The target was a regulator of ribonuclease activity B domain-containing protein from Alteromonadaceae.

Target sequence: MLGIDTFPEDDQTSQILAEMAESGIDLSQEMKIDFIGAFEFKETAEEAIKIVESLVISGRQFETVKLAKPEFGGGVELIASLTLVPTQEVITEIDDAFTTCIENLRGYSDGWGVELEM

Starting antibody Fv, with heavy and light chains each numbered sequentially: VH: QVQLVQSGAEVKKPGESVKVSCKASGYVDDKDPVHWVRQAPGQGLEWMGWIVPAFFWRQYNEKFKGRVTITADKSTSTAYMELSSLRSEDTAVYYCARSEGNDLYWGQGTTVTVSS VL: DIQMTQSPSSLSASVGDRVTITCKASQNIDDYLAWYQQKPGKAPKLLISSATTLQSGVPSRFSGSGSGTDFTLTISSLQPEDFATYFCQQHFSRRLTFGQGTKVEIK

Predicted starting complex, target first:
Amino acid sequence: MLGIDTFPEDDQTSQILAEMAESGIDLSQEMKIDFIGAFEFKETAEEAIKIVESLVISGRQFETVKLAKPEFGGGVELIASLTLVPTQEVITEIDDAFTTCIENLRGYSDGWGVELEM
Amino acid sequence: QVQLVQSGAEVKKPGESVKVSCKASGYVDDKDPVHWVRQAPGQGLEWMGWIVPAFFWRQYNEKFKGRVTITADKSTSTAYMELSSLRSEDTAVYYCARSEGNDLYWGQGTTVTVSS
Amino acid sequence: DIQMTQSPSSLSASVGDRVTITCKASQNIDDYLAWYQQKPGKAPKLLISSATTLQSGVPSRFSGSGSGTDFTLTISSLQPEDFATYFCQQHFSRRLTFGQGTKVEIK
């Protein structure tokens, strides 16, 4: 009841976080959040690793940055992860900075999410 | 072969929201993405977003400016798409599509009509 | 995003004609391309996956070719039931994009 929704028209990130909580994810806990970039070429993705590793967003840095072959489609994924208590404000801030960074490196942001095993 | 069954047609007024469901009737791999795509009358297909249910990874088409929210319930193999602040130009058939390998399997579509 | 450009936007043909529709991607997408047929008031129907793989139940007069950026759908001998709109779709990226469609009309 309390704090369910002070803004029924809450932004999309808040709605997603609320639905994660309804599915059983404890949002009061620190968890590993992944931010995914997509690149056409491995070489471009490899260049991006060091730049994304050095990115600082309000005093936070990604704890791991690695490349993976996507499970769907082609190209190369860059997965940047960090551990934090996920809030709308923090997720949006990191997502915006990550997206800008990836796009400047000829990639595009391919979403974000939580890993269940950190 | 997986079958995707979507919720029924909706009639809405501008400013309202709609939430469309998409339930898989067979085995699905939650690491495979679920996509949402719409088609306005007489128009082409427009990608709206995707979710990878296993990790709650998701991405949206910026055209919707945060009006779209895509979620999944792994326990029921059901994905959802909610579109808020509806406008008349949101009148369309909304499809879910779930991947299996490189192939996409489509739901039957859900007609959403937005009229005053 | 990966832009998909179809050519032509429409064409007129007679039963028995050979029809060729092309699709061009703005970047390499390997063979991550599908072709769909759509008739008025109906959901799109998958014809070809992975650029060249004919789907079960699709007549052999349909074929797909190409890889990389240039792709072709061919109908070797057009039949009355083939008058429809055809779309290409890439899935190299999870951010799916579609060609604008090619309407095949009776001459």

Nothing was measured in the laboratory; all structures and effects on binding were computed.

## Candidate 1: heavy F56L

Heavy F56, in CDR-H2, rested against target M20 and I25. The substitution F56L, applied to the starting design, yielded a predicted looser binder. The complex could no longer be modelled reliably. Leucine kept the hydrophobic character, but probably could not cover these nonpolar side chains as a broad, flat ring did.

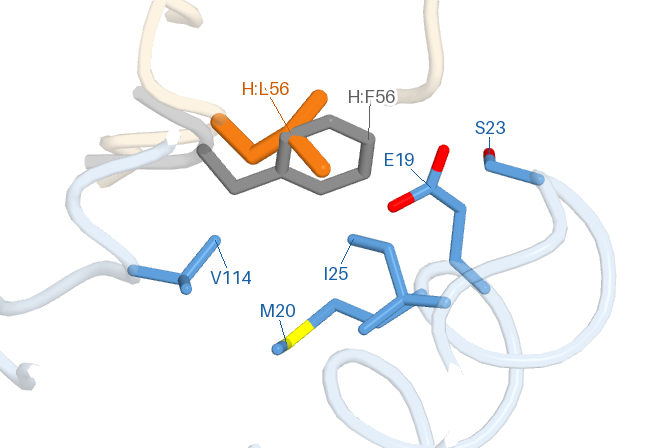
Heavy F56L near target M20 and I25, with the old side chain in gray, the new one in orange and target residues in blue. Dashes in these pictures mark polar contacts in a single prediction; the text follows the consensus of the predictions, so the two can differ.

## Candidate 2: heavy F56V

Valine replaced the same phenylalanine beside target M20 and I25. Heavy F56V weakened predicted binding. Again no dependable arrangement emerged, perhaps because the short, branched side chain reached too little of the patch. The starting sequence remained the working design.

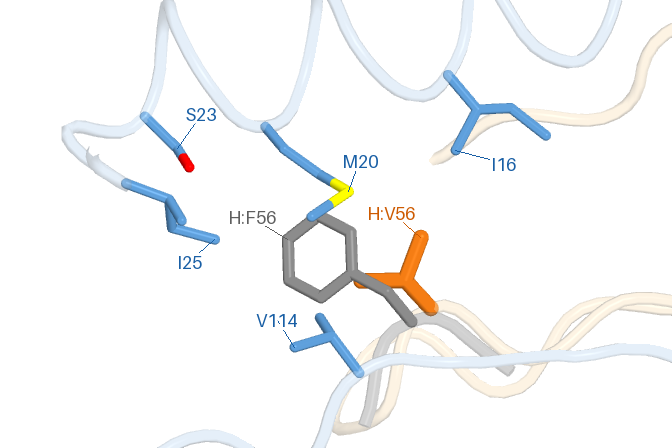
Heavy F56V with target I16, M20 and I25.

## Candidate 3: heavy R58L and light H91N

Heavy R58, in CDR-H2, lay against target I16, while light H91, in CDR-L3, touched target F72. Taken together, heavy R58L and light H91N appeared to favor binding in the model, and both entered the working design. Each new residue kept its predecessor's partner. Leucine could suit the nonpolar I16, and the smaller asparagine might fit more easily beside F72, but their contributions could not be separated.

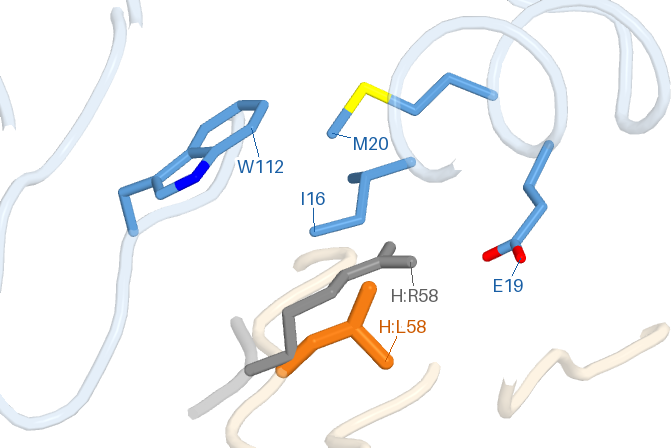
Heavy R58L with target I16, E19, M20 and W112.

## Candidate 4: heavy S99M

Heavy S99, in CDR-H3, was among the residues surrounding target F72. Substituting methionine yielded a much looser predicted binder, and the working design stood. The model could not place this antibody with confidence. The longer side chain may have taken up space needed by the target's ring.

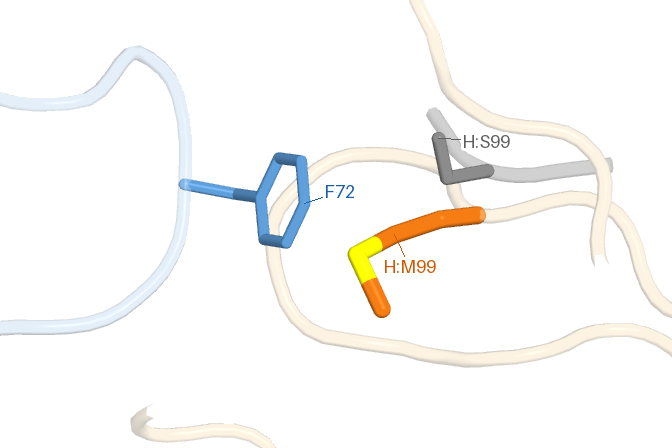
Heavy S99M beside target F72.

## Candidate 5: heavy P33F

Heavy P33, in CDR-H1, also bordered target F72. P33F greatly improved predicted binding and was carried forward. Phenylalanine kept that contact, probably offering the target's ring a broader aromatic surface. Hydrogen bonds also appeared elsewhere: heavy W57 to the backbone of target D110, heavy Y60 to target Q15, and light R94 to the backbone of target F72. This suggested that the substitution helped seat the wider interface.

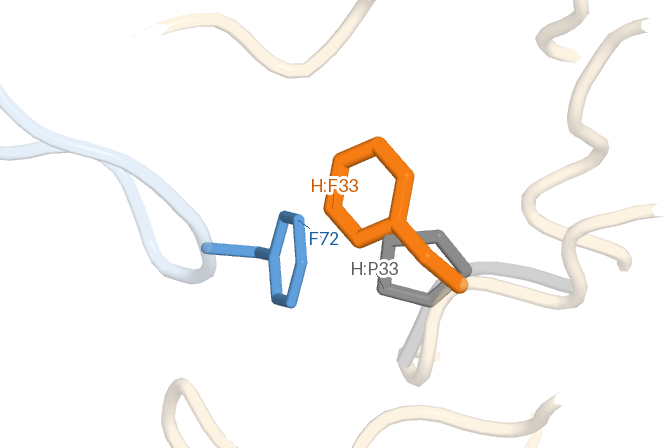
Heavy P33F beside target F72.

## Candidate 6: light S93Y

Light S93, in CDR-L3, formed a hydrogen bond with target Y108. Taken on its own, S93Y appeared roughly binding-neutral in the prediction and was not adopted. Tyrosine exchanged that bond for packing against target A38 and Y108. Meanwhile, heavy F56 lost contact with target L116, and heavy Y60 lost its bond to target Q15. The gains and losses may have cancelled.

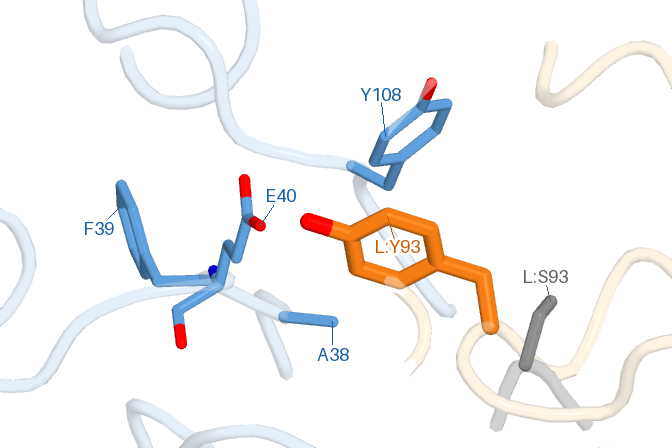
Light S93Y with target A38 and Y108.

## Candidate 7: heavy Q59M and light L96H

Heavy Q59, in CDR-H2, lay against target D110, and light L96, in CDR-L3, against target F72. Heavy Q59M with light L96H yielded a far looser predicted binder, so neither was kept. No trustworthy complex was obtained. Methionine removed a polar amide beside an acidic residue, while histidine brought polarity to a hydrophobic contact; either or both could have been responsible.

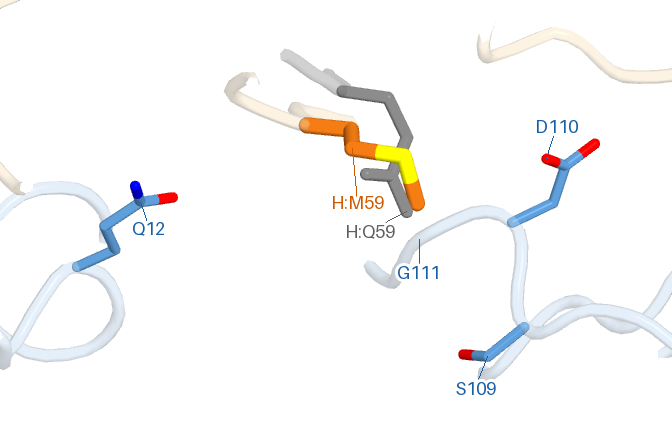
Heavy Q59M with target S109, D110 and G111.

## Candidate 8: heavy Q59N

Here heavy Q59, the neighbor of target D110, was shortened to asparagine. Q59N sharply weakened predicted binding and was discarded. The new amide formed a hydrogen bond with target D110, and light R94 gained packing against target E77, while heavy F56 lost target L116. These changes did not readily explain so large a decline, although glutamine's extra reach may have mattered.

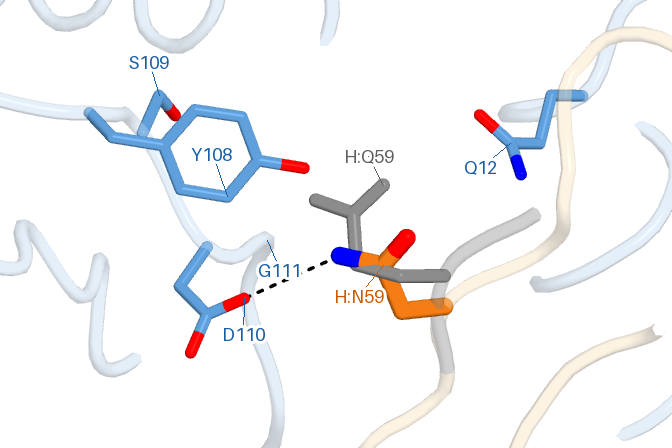
Heavy Q59N with target Y108, S109 and D110.

## Candidate 9: heavy G101Y

Heavy G101, in CDR-H3, only grazed target E71 and F72. By itself, G101Y appeared to disfavor binding strongly in the model, leaving the working design unchanged. Tyrosine made the same marginal contacts, so they offered no explanation. Glycine permits backbone angles that other residues adopt poorly, and the loop may have depended on that freedom.

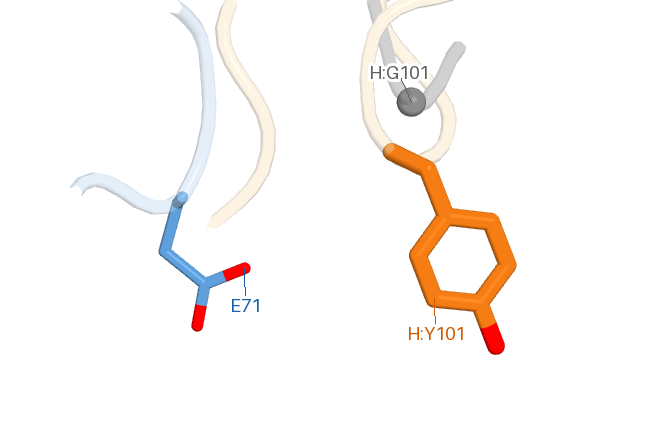
Heavy G101Y near target E71.

## Candidate 10: heavy L58W and light R94L

Heavy L58 touched target Q12 and I16. Light R94, in CDR-L3, formed salt bridges with target E77 and D110 and a hydrogen bond to the backbone of target F72. Heavy L58W with light R94L yielded a much looser predicted binder and was set aside. The docking arrangement became uncertain. Leucine could supply none of arginine's polar interactions, and tryptophan may have crowded the target helix, but neither substitution was tested alone.

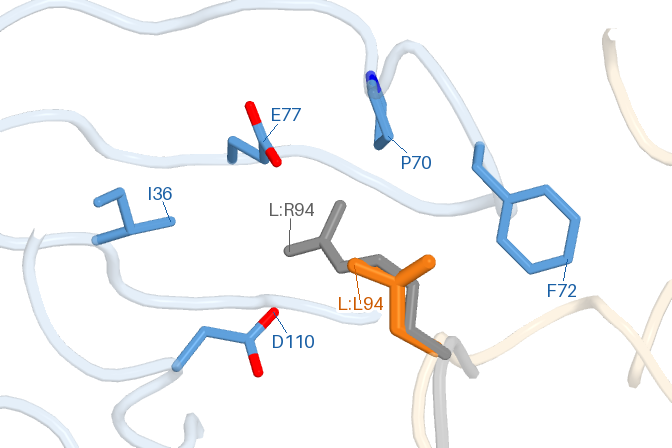
Light R94L with target F72, E77 and D110, the variant being overlaid on the earlier design's pose.

## Candidate 11: heavy F56Y

In the working design, heavy F56 contacted target E19, M20, I25 and L116. Adding a hydroxyl through F56Y weakened predicted binding, so phenylalanine stayed. Tyrosine retained only target M20 and I25, and heavy Y60 lost its bond to target Q15. Together with the leucine and valine results, this suggested a site suited to an aromatic ring without a polar tip.

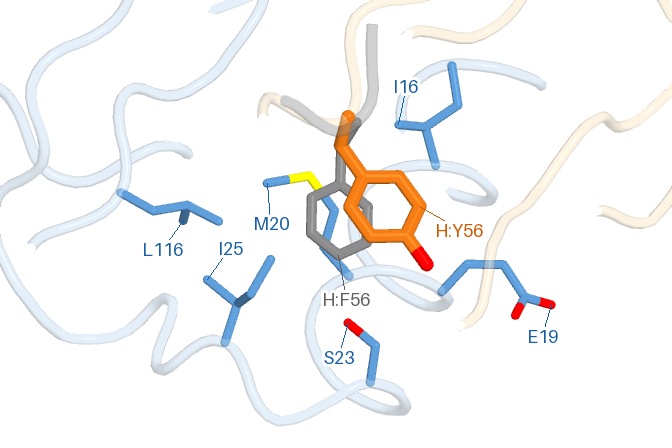
Heavy F56Y with target E19, M20, I25 and L116.

## Candidate 12: heavy D103I and light R95Y

Heavy D103, in CDR-H3, brushed target F72, and light R95, in CDR-L3, had similarly faint contact with target Y108. Together, heavy D103I and light R95Y appeared strongly unfavorable for predicted binding and were rejected. Neither new residue touched the target consistently, and the bond from heavy Y60 to target Q15 disappeared. Such modest losses did not account for the result; one or both charged residues may have supported the antibody's own loops.

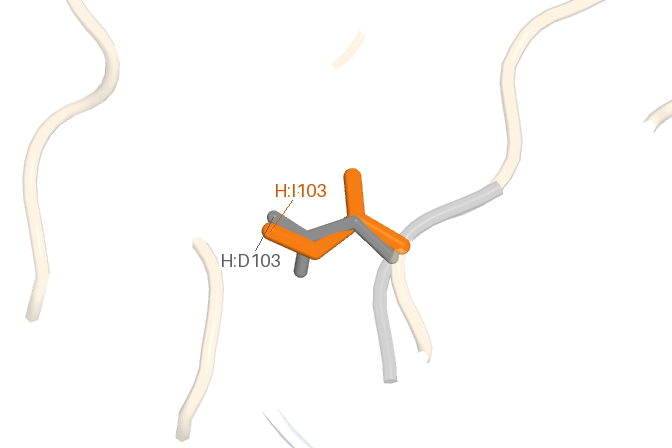
Heavy D103I, with the old binder overlaid on the new pose and no target residue near enough to draw.

## Candidate 13: heavy G101N

Asparagine replaced heavy G101 at the fringe of target E71 and F72. G101N yielded a far looser predicted binder and was not retained. Asparagine found no stable partner on the target, heavy Q59 lost target D110, and heavy Y60 lost its bond to target Q15. Since tyrosine had also fared poorly, the position probably needed glycine's flexibility or small size.

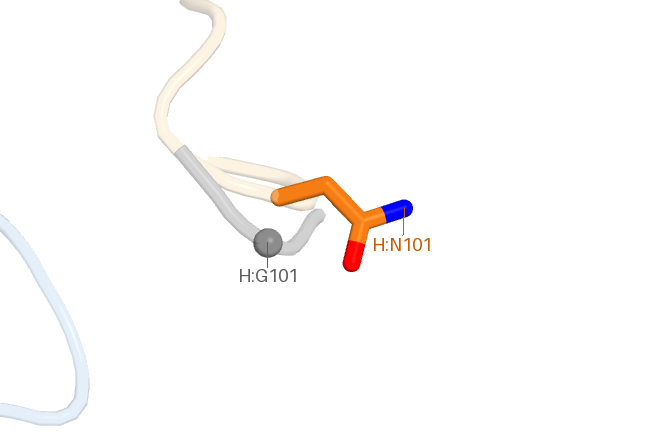
Heavy G101N, with no target residue within drawing range.

## Candidate 14: heavy L58R

Heavy L58 sat against target Q12 and I16, and L58R restored the original arginine. The substitution improved predicted binding and joined the working design. Arginine kept the I16 contact and formed a salt bridge with target E19, probably using both its hydrocarbon stem and its charged tip. Heavy H35 gained contact with target F72, and heavy F55 with target E115 and L116. Heavy F56 lost target L116, heavy T71 lost target E19, and heavy Y60 lost its bond to target Q15, which therefore seemed dispensable.

The reversal hinted that light H91N had driven the gain in candidate 3, although the intervening heavy P33F could have changed the preference at heavy position 58.

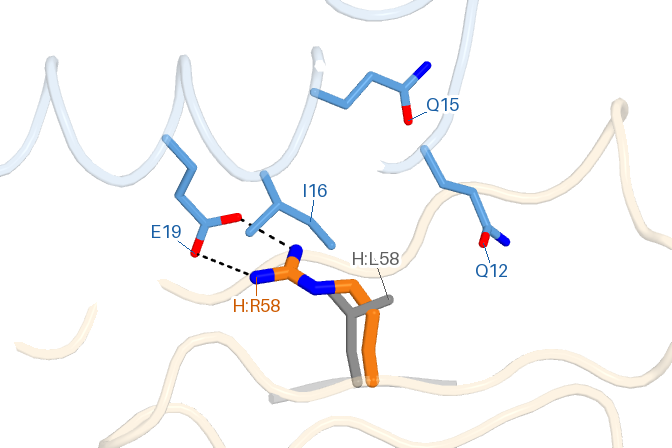
Heavy L58R with target Q12, Q15, I16 and E19.

## The resulting design

Candidate 14 was the best overall, with a confidently modelled interface and far better predicted binding than the start. It differed from the start only by heavy P33F and light H91N.

Final sequence: VH: QVQLVQSGAEVKKPGESVKVSCKASGYVDDKDFVHWVRQAPGQGLEWMGWIVPAFFWRQYNEKFKGRVTITADKSTSTAYMELSSLRSEDTAVYYCARSEGNDLYWGQGTTVTVSS VL: DIQMTQSPSSLSASVGDRVTITCKASQNIDDYLAWYQQKPGKAPKLLISSATTLQSGVPSRFSGSGSGTDFTLTISSLQPEDFATYFCQQNFSRRLTFGQGTKVEIK

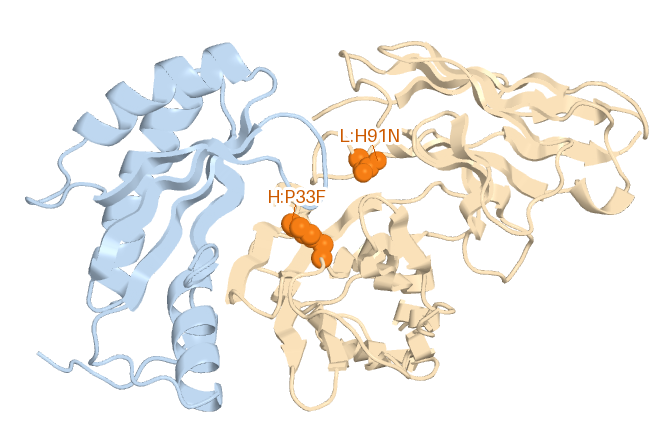
The final complex, with the target in pale blue, the binder in pale orange and side chains differing from the start as orange spheres.

The predictions favored enclosing target F72 with an aromatic ring at heavy 33, a small serine at heavy 99, and support from heavy H35 and L104 and light N91 and L96. They also favored phenylalanine at heavy 56 against target M20 and I25. Heavy W57, against target I36 and W112, and the backbone hydrogen bonds of heavy F55 and light F92 contributed to the modelled interface but were never varied.

The target's acidic residues were best met by long polar side chains: heavy R58 at E19, heavy Q59 at D110 and, on less direct evidence, light R94 at E77 and D110. The predictions argued against shrinking or hydroxylating heavy F56, enlarging heavy S99, shortening heavy Q59, or replacing heavy G101, however little that glycine touched the target.